Q: What surface does this minibinder cover on its target, the DUF2283 domain-containing protein from the Sinorhizobium/Ensifer group?

A: It covers a largely hydrophobic patch of strands and the loops beside it. All structures and outcomes here are computed predictions, not measurements, and real binding may differ.

Q: The target sequence is: MKAEEISLKYSALQPDGAVVAIEFNQEIAATLVRLPDDPSLYFDLSEPHLLIPLEQLVNARARERGIINANRHMVAAAKCNLEKRKPLTVQSLDNDLWLVVDGNSTLLNARLSSWRAIPCCMR

The starting binder is: QYPNVTEKDRVDYDEYPNYLVAEHLDKNGKLSIYIIDRDTGELTTVIVQVTPGADIDLIIGRAFKDYLAAQ

Backbone model:
Amino acid sequence: MKAEEISLKYSALQPDGAVVAIEFNQEIAATLVRLPDDPSLYFDLSEPHLLIPLEQLVNARARERGIINANRHMVAAAKCNLEKRKPLTVQSLDNDLWLVVDGNSTLLNARLSSWRAIPCCMR
Amino acid sequence: QYPNVTEKDRVDYDEYPNYLVAEHLDKNGKLSIYIIDRDTGELTTVIVQVTPGADIDLIIGRAFKDYLAAQ
């Protein structure tokens, strides 16, 4: 089994009591580098963007195989060894929620490092 | 409202790269299933009331398969 294949189901309690199902392969999660909660290290913030609290973001189902690759990219971006990425692409949902259209693996890294919020752009 | 879900309803979303599927389950058991056609950007929302212990993975899979059949 390749280390890049991760189940993306989650279980997390939202402030309003809602549940987001989140599930990681714990062996893979233990190998990921903890990422300081400073988005300017990882993102190109030169264009207009929103800083959206993680509890308002909804992850897509686990077809993202890139959580380890996103972690390595974010580490390299923080060292200025790779370009910083654009903010996540989101789409508005009801009830103050946002669906992540692009950047699900990056959001998963932020969740594992207990970030408060992440830079996003509306699609 | 999907009492007859079985393991046949489980979906490997890697097989469907042109769709994005996500969900949100609130505290009252309201399951909102979000399906985006990545080519058109169109969002479809399917709402299902679920009970404790429901296998939401199978419910979502069934809803997605029904959506695909309707396309």
């Amino acid at each position: 089994m390749k280390a890049e294949e991760i189940s993306l189901k989650y279980s997390a309690l939202q402030p309003d009591g809602a549940v987001v199902a989140i599930e990681f392969n714990q062996e893979i999660a233990a190998t990921l580098v903890r990422l300081p909660d400073d988005p300017s290290l990882y993102f190109d913030l030169s264009e207009p963007h929103l800083l959206i609290p993680l509890e308002q973001l909804v992850n897509a189902r686990a077809r993202e195989r890139g959580i380890i690759n996103a972690n390595r990219h974010m580490v390299a971006a923080a060292k200025c060894n790779l370009e910083k990425r654009k903010p996540l692409t989101v789409q508005s949902l009801d009830n103050d929620l946002w669906l992540v259209v692009d950047g699900n693996s990056t959001l998963l890294n932020a969740r594992l490092s207990s970030w408060r919020a992440i830079p996003c752009c509306m699609r | 409202q999907y009492p007859n879900v079985t393991e046949k309803d489980r979906v490997d979303y890697d097989e469907y790269p042109n769709y994005l599927v996500a969900e949100h389950l609130d505290k009252n058991g309201k399951l909102s299933i979000y399906i985006i056609d990545r080519d058109t950007g169109e969002l479809t929302t399917v709402i299902v009331q679920v009970t404790p212990g429901a296998d939401i993975d199978l419910i979502i899979g069934r809803a997605f398969k029904d959506y695909l059949a309707a396309q």

How do they meet?

A: The binder's first strand lays L20, A22 and H24 against target A60, L97, L99 and V101, while its second puts Y34 on target L93 and I36 on target L99. Target R61, in a loop, receives packing from binder Y13, a backbone hydrogen bond from V21, and salt bridges from E23 and D57.

Q: What does H24M do in the first trial?

A: It is predicted to be neutral, so the start remains the running best. Methionine keeps the histidine's contact with target L97 and also reaches target V58, to no evident advantage.

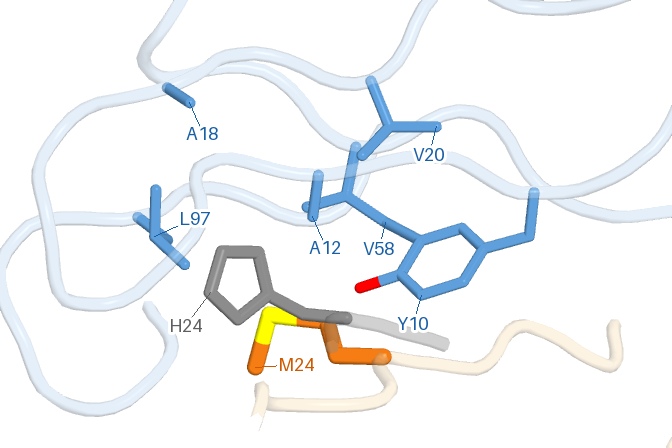
H24M, with the old side chain in gray, the new in orange, and target residues including V58 and L97 in blue. Only one of the repeated predictions is pictured each time, with dashes for its possible hydrogen bonds; only those that persist from model to model count as bonds in the text.

Q: And E23I, next door?

A: The modelled interaction gets weaker. Isoleucine rests against target Y10 but has no charge to pair with target R61. The binder shifts and D57 loses its salt bridge to that arginine too, and a new one from binder D14 apparently fails to compensate.

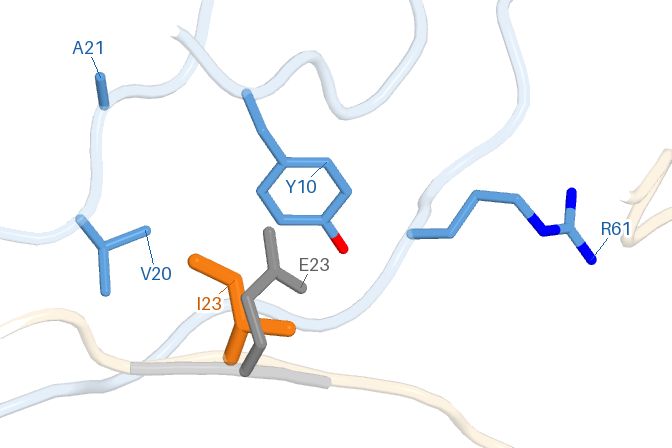
E23I beside target Y10 and R61.

Q: What about Y16W with A22I?

A: The pair is predicted to be strongly deleterious. Binder Y16, in a loop, has no steady target contact, whereas A22 sits against target A60. The variant cannot be placed reliably on the target. Isoleucine may crowd a space suited to alanine, though the tryptophan could also be responsible.

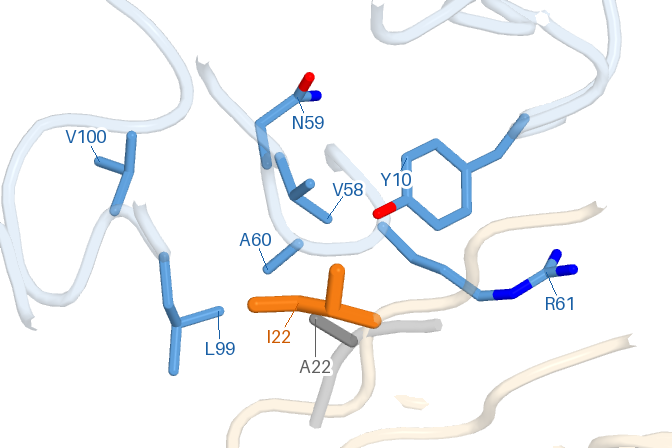
A22I among target V58, A60 and L99.

Q: How do D14P and I60M fare?

A: The modelled interface deteriorates sharply, leaving no dependable binding geometry. Beforehand, the binder's loop residue D14 leans on target R63, and I60, in its helix, only grazes target R61. Proline might distort the loop, but the two effects cannot be separated.

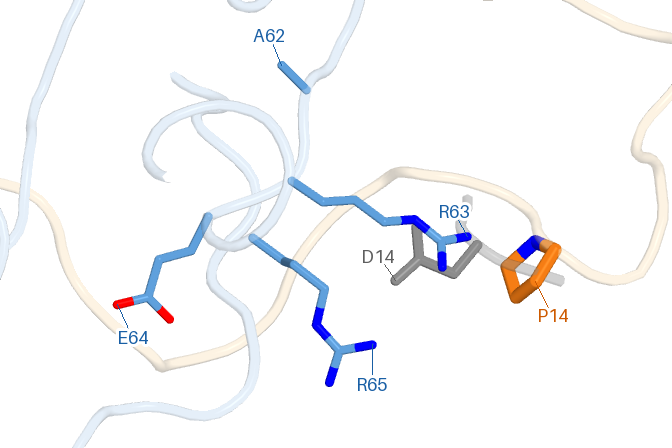
D14P near target A62, R63 and E64.

Q: And D14I with H24Y?

A: This variant is expected to be a stronger binder and becomes the running best. Isoleucine still lies against target R63, so that contact needs no negative charge. Tyrosine keeps target L97 and extends to target A18. Added nonpolar packing may explain the gain, at either position or both.

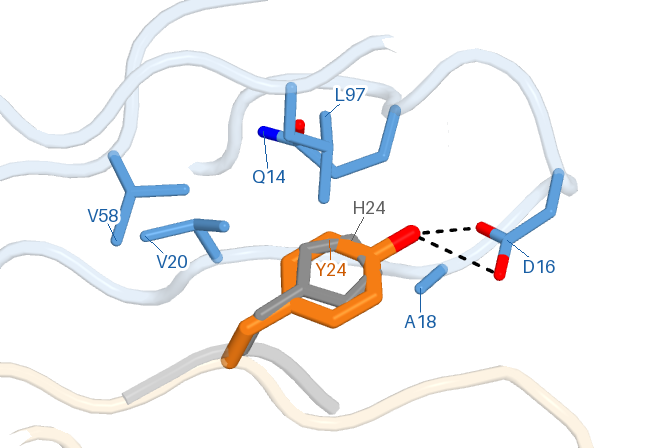
H24Y with target A18, V58 and L97.

Q: From there, what do I14V and E23K do?

A: They are expected to reduce affinity greatly, and no trustworthy complex emerges. Valine shortens the side chain facing target R63, while lysine puts a positive charge where glutamate pairs with target R61. Repulsion is a plausible cause, though not an isolated one.

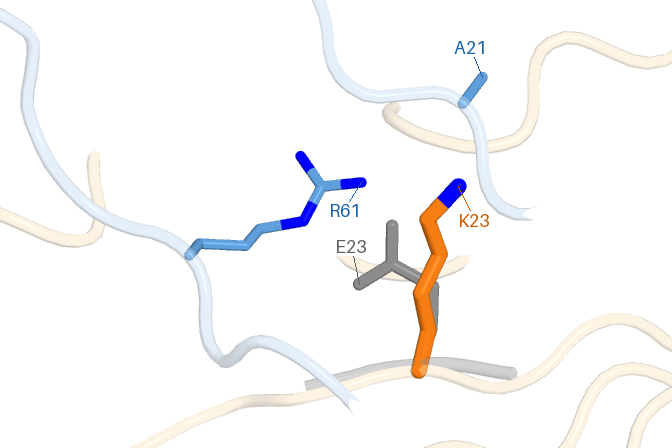
E23K laid onto the earlier design's pose, near target A21 and R61.

Q: What about E23P with Y24H?

A: The modelled interaction is about as strong as before, and the running best stands. Proline gives up the salt bridge but stays against target R61 and also meets target Y10. Histidine keeps target L97, trading target A18 for V58. In this combination, at least, the charge at position 23 is dispensable.

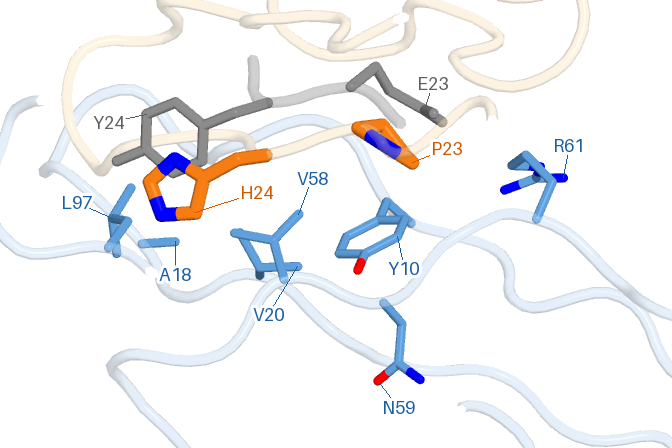
E23P and Y24H with target Y10, V58, R61 and L97.

Q: What happens with L20V and D57I?

A: The result is expected to be a much weaker binder. Leucine nestles against target A60, L99 and V101, a patch the shorter valine only skims. In the binder's helix, isoleucine removes the salt bridge from D57 to target R61. Either loss could matter.

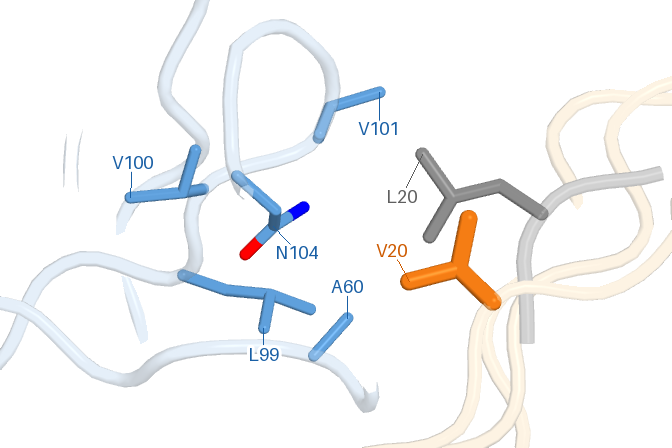
L20V facing target A60, L99 and V101.

Q: And E23L with Y24S?

A: The modelled interface deteriorates badly, and the binder's placement becomes uncertain. Leucine cannot form glutamate's salt bridge with target R61, and serine is probably too small to cover target A18 and L97 as tyrosine does. Two neighbouring supports may fail together.

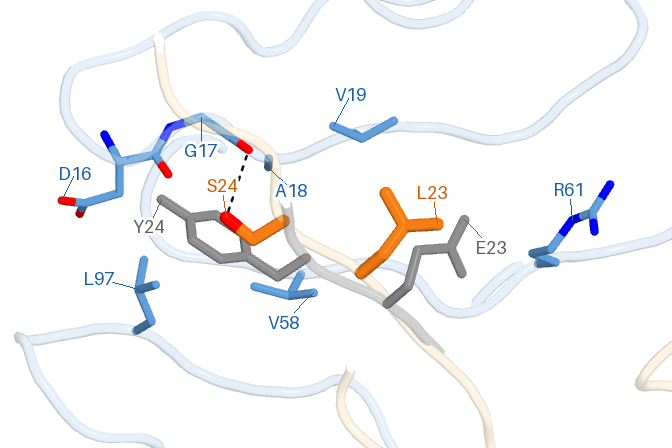
E23L and Y24S near target A18, R61 and L97.

Q: What does E23Y do alone?

A: It is predicted to be highly deleterious. Tyrosine lies against target S11 instead of pairing with target R61, and the binder moves, bringing its Y24 onto target P15. The bulky ring seems unable to take glutamate's place beside the arginine.

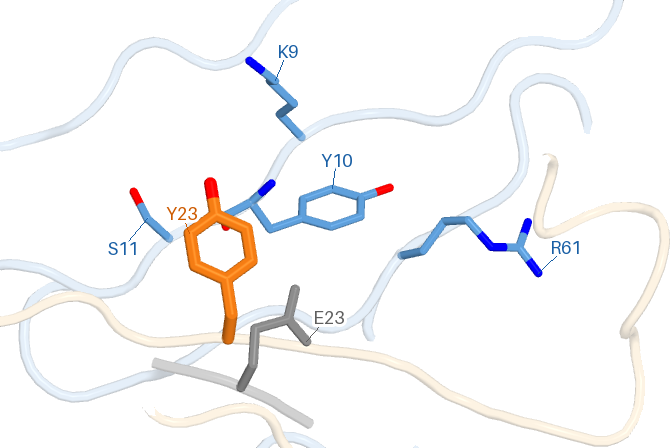
E23Y with target Y10, S11 and R61.

Q: How about E23L, Y34V and I60Y together?

A: The modelled interaction gets far weaker, with no reliable arrangement of the chains. The mutations remove a salt bridge to target R61, replace the ring resting on target L93, and add bulk where the binder's helix brushes that arginine. The cost of each is unknown.

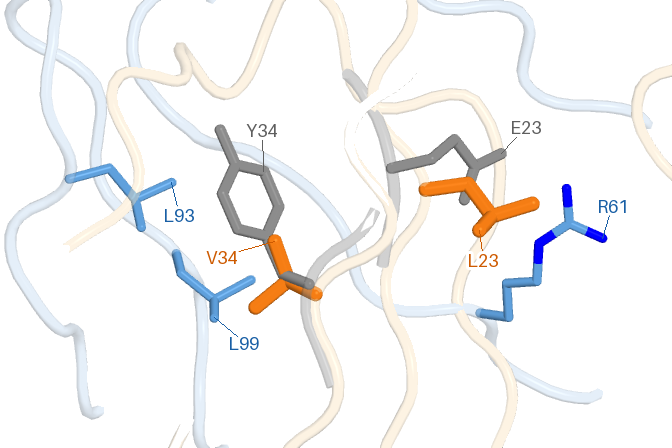
E23L and Y34V laid onto the earlier design's pose, with target R61, L93 and L99.

Q: What about I36L, in the second strand?

A: It is expected to enhance affinity and is carried into the running best. Isoleucine contacts target L99, while leucine reaches both L99 and V101. The two side chains are the same size, so moving the branch farther from the backbone probably fits this hydrophobic patch better.

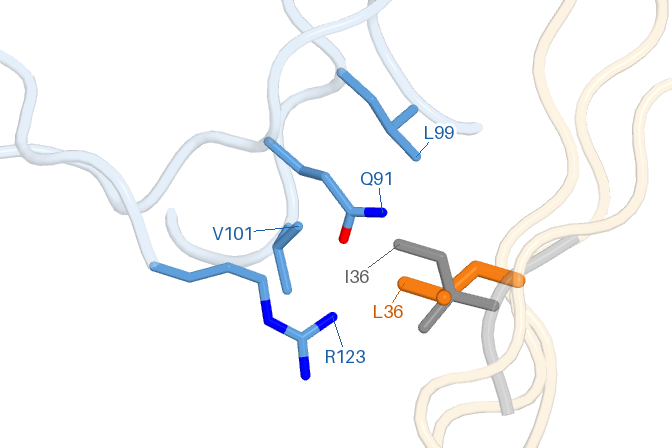
I36L beside target L99 and V101.

Q: What comes of Y24H, L25I and I60V?

A: The modelled interface improves, and all three join the running best. Histidine keeps target L97 but lacks tyrosine's contacts with target Q14 and A18. Binder position 25 loses a backbone hydrogen bond to target V19, and position 60 still only brushes target R61. The binder also shifts, and its D57 loses a salt bridge to target K9. These losses do not explain the gain.

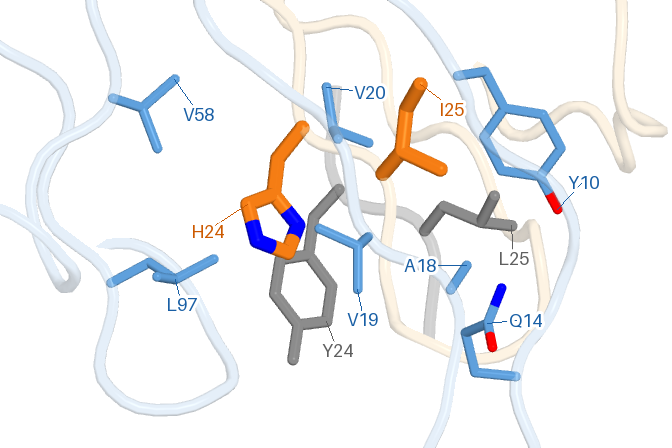
Y24H and L25I with target Q14, A18, V19 and L97.

Q: And A22L, E23Y and Y34E?

A: They are expected to reduce affinity severely, and the model finds no convincing placement. Leucine adds bulk where alanine lightly meets target A60 and its neighbours, tyrosine removes a salt bridge to target R61, and glutamate brings charge to hydrophobic target L93. Any of these could contribute.

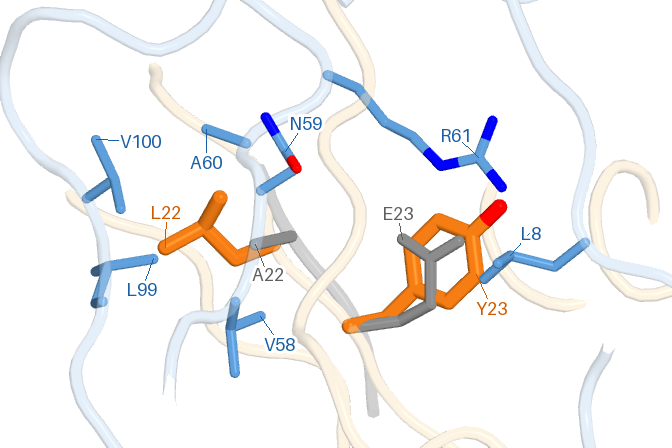
E23Y and A22L laid onto the earlier design's pose, near target A60, R61 and L99.

Q: How does L20V fare alongside P52M?

A: The pair is predicted to be neutral and is not kept. Valine contacts target L99 instead of A60 and V101, and binder R38 gains a hydrogen bond to the backbone of target V101. Methionine, in a loop, loses proline's faint touch on target L13. Valine is thus tolerable here, which casts suspicion on D57I in the earlier pairing, although the background differs.

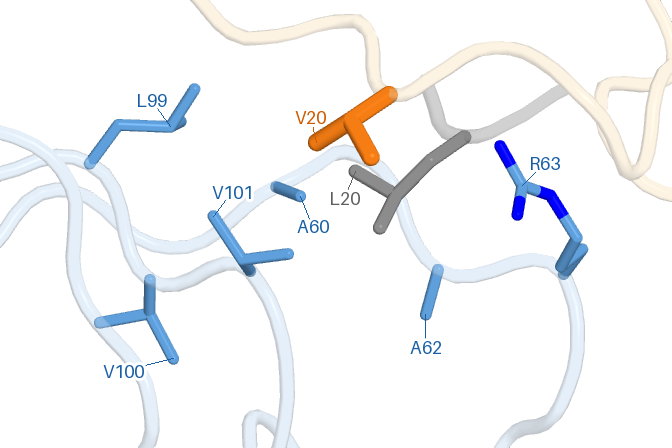
L20V among target A60, L99 and V101.

Q: What about Y13N with D26N?

A: This is expected to be a weaker binder. Tyrosine's packing against target R61 gives way to a hydrogen bond with that residue's backbone, and the binder shifts. Position 26 has no lasting target contact either way, so the lost ring is the likelier cause.

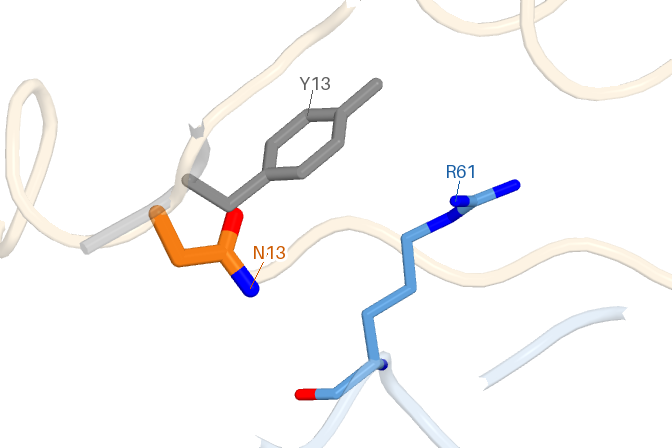
Y13N beside target R61, with the old binder laid onto the new pose.

Q: And T51I?

A: The modelled interaction is essentially unchanged, as is the running best. Neither side chain at this binder loop position steadily engages the target, so the extra hydrophobicity presumably goes unused.

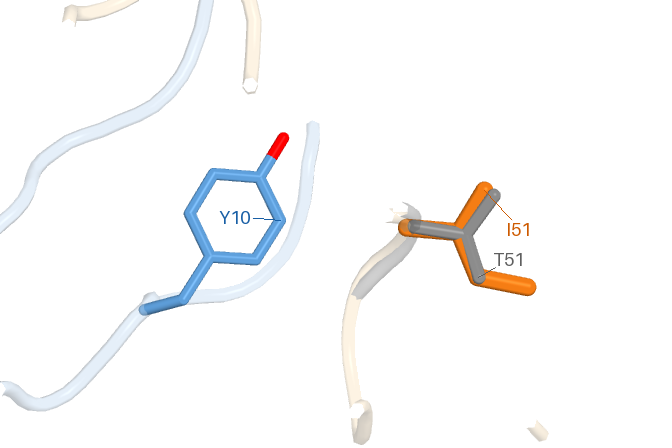
T51I with target Y10.

Q: What do Y13R, K27R and V50L do?

A: These loop mutations are predicted to be deleterious. Binder R13 still lies against target R61, R27 turns a glancing contact with target D16 into packing and a backbone hydrogen bond, and position 50 stays unengaged. The binder shifts, bringing its Y34 against target V58. A positive charge beside target R61 may outweigh the new contacts.

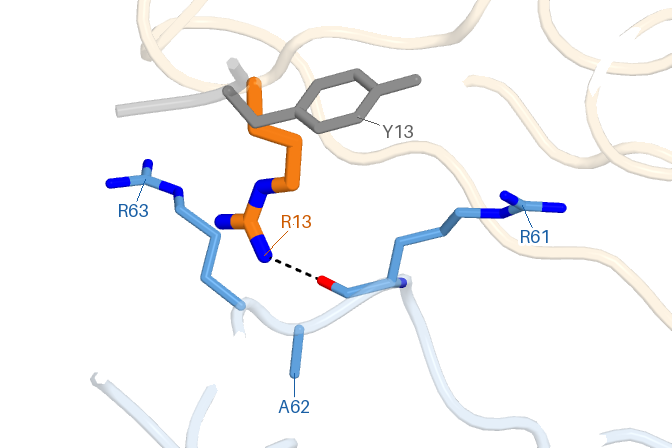
Y13R near target R61, A62 and R63.

Q: And L20R, V21E and L43V?

A: The modelled interface deteriorates. Arginine keeps target A60 but loses V101. Glutamate retains the backbone hydrogen bond to target R61 and adds a salt bridge, while valine, in the binder's third strand, firms up a light contact with target L99. The binder moves, gaining contacts with target K9, V58 and R123. Putting a charge on the hydrophobic patch may cost more than all this returns, though the trial does not isolate it.

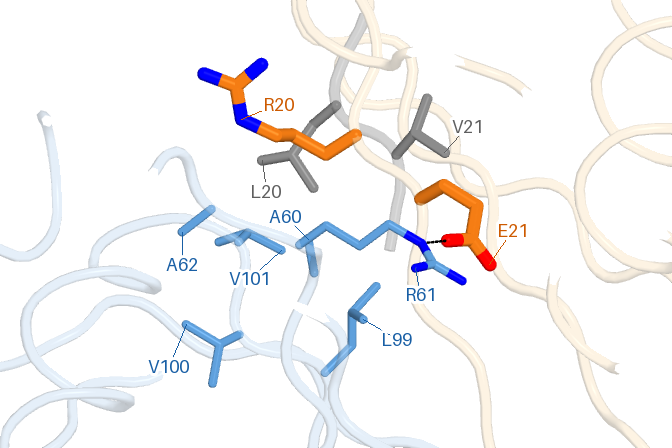
L20R and V21E with target A60, R61, L99 and V101.

Q: Which design is best overall?

A: The one carrying D14I, L25I, I36L and I60V, with histidine restored at position 24. It is expected to be a much stronger binder than the start, and its interface is predicted with confidence.

Its sequence is: QYPNVTEKDRVDYIEYPNYLVAEHIDKNGKLSIYILDRDTGELTTVIVQVTPGADIDLIVGRAFKDYLAAQ

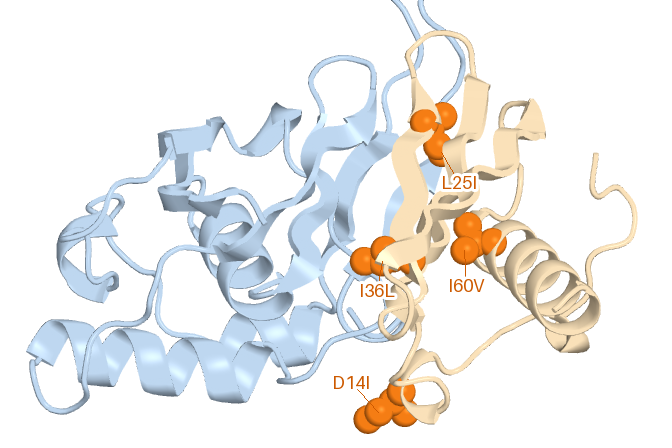
The whole final complex, with the target pale blue, the binder pale orange, and side chains that differ from the start as orange spheres.

Q: What does this target want from a binder?

A: The predictions favor surrounding target R61 with an aromatic ring at binder position 13, backbone pairing at 21, and acidic side chains at 23 and 57. Proline at 23, alongside Y24H, is the only replacement tried there that holds level.

On the target's hydrophobic strands, they favor an aliphatic side chain at binder position 20, leucine at 36, and tyrosine at 34 against target L93. Position 24 can cover target L97 with histidine, methionine or tyrosine.

They disfavor isoleucine or tyrosine at 23. Less certainly, because the evidence comes from combined mutations, they argue against bulk at 22, loss of the ring at 34 or the acid at 57, and positive charge at 13, 20 or 23.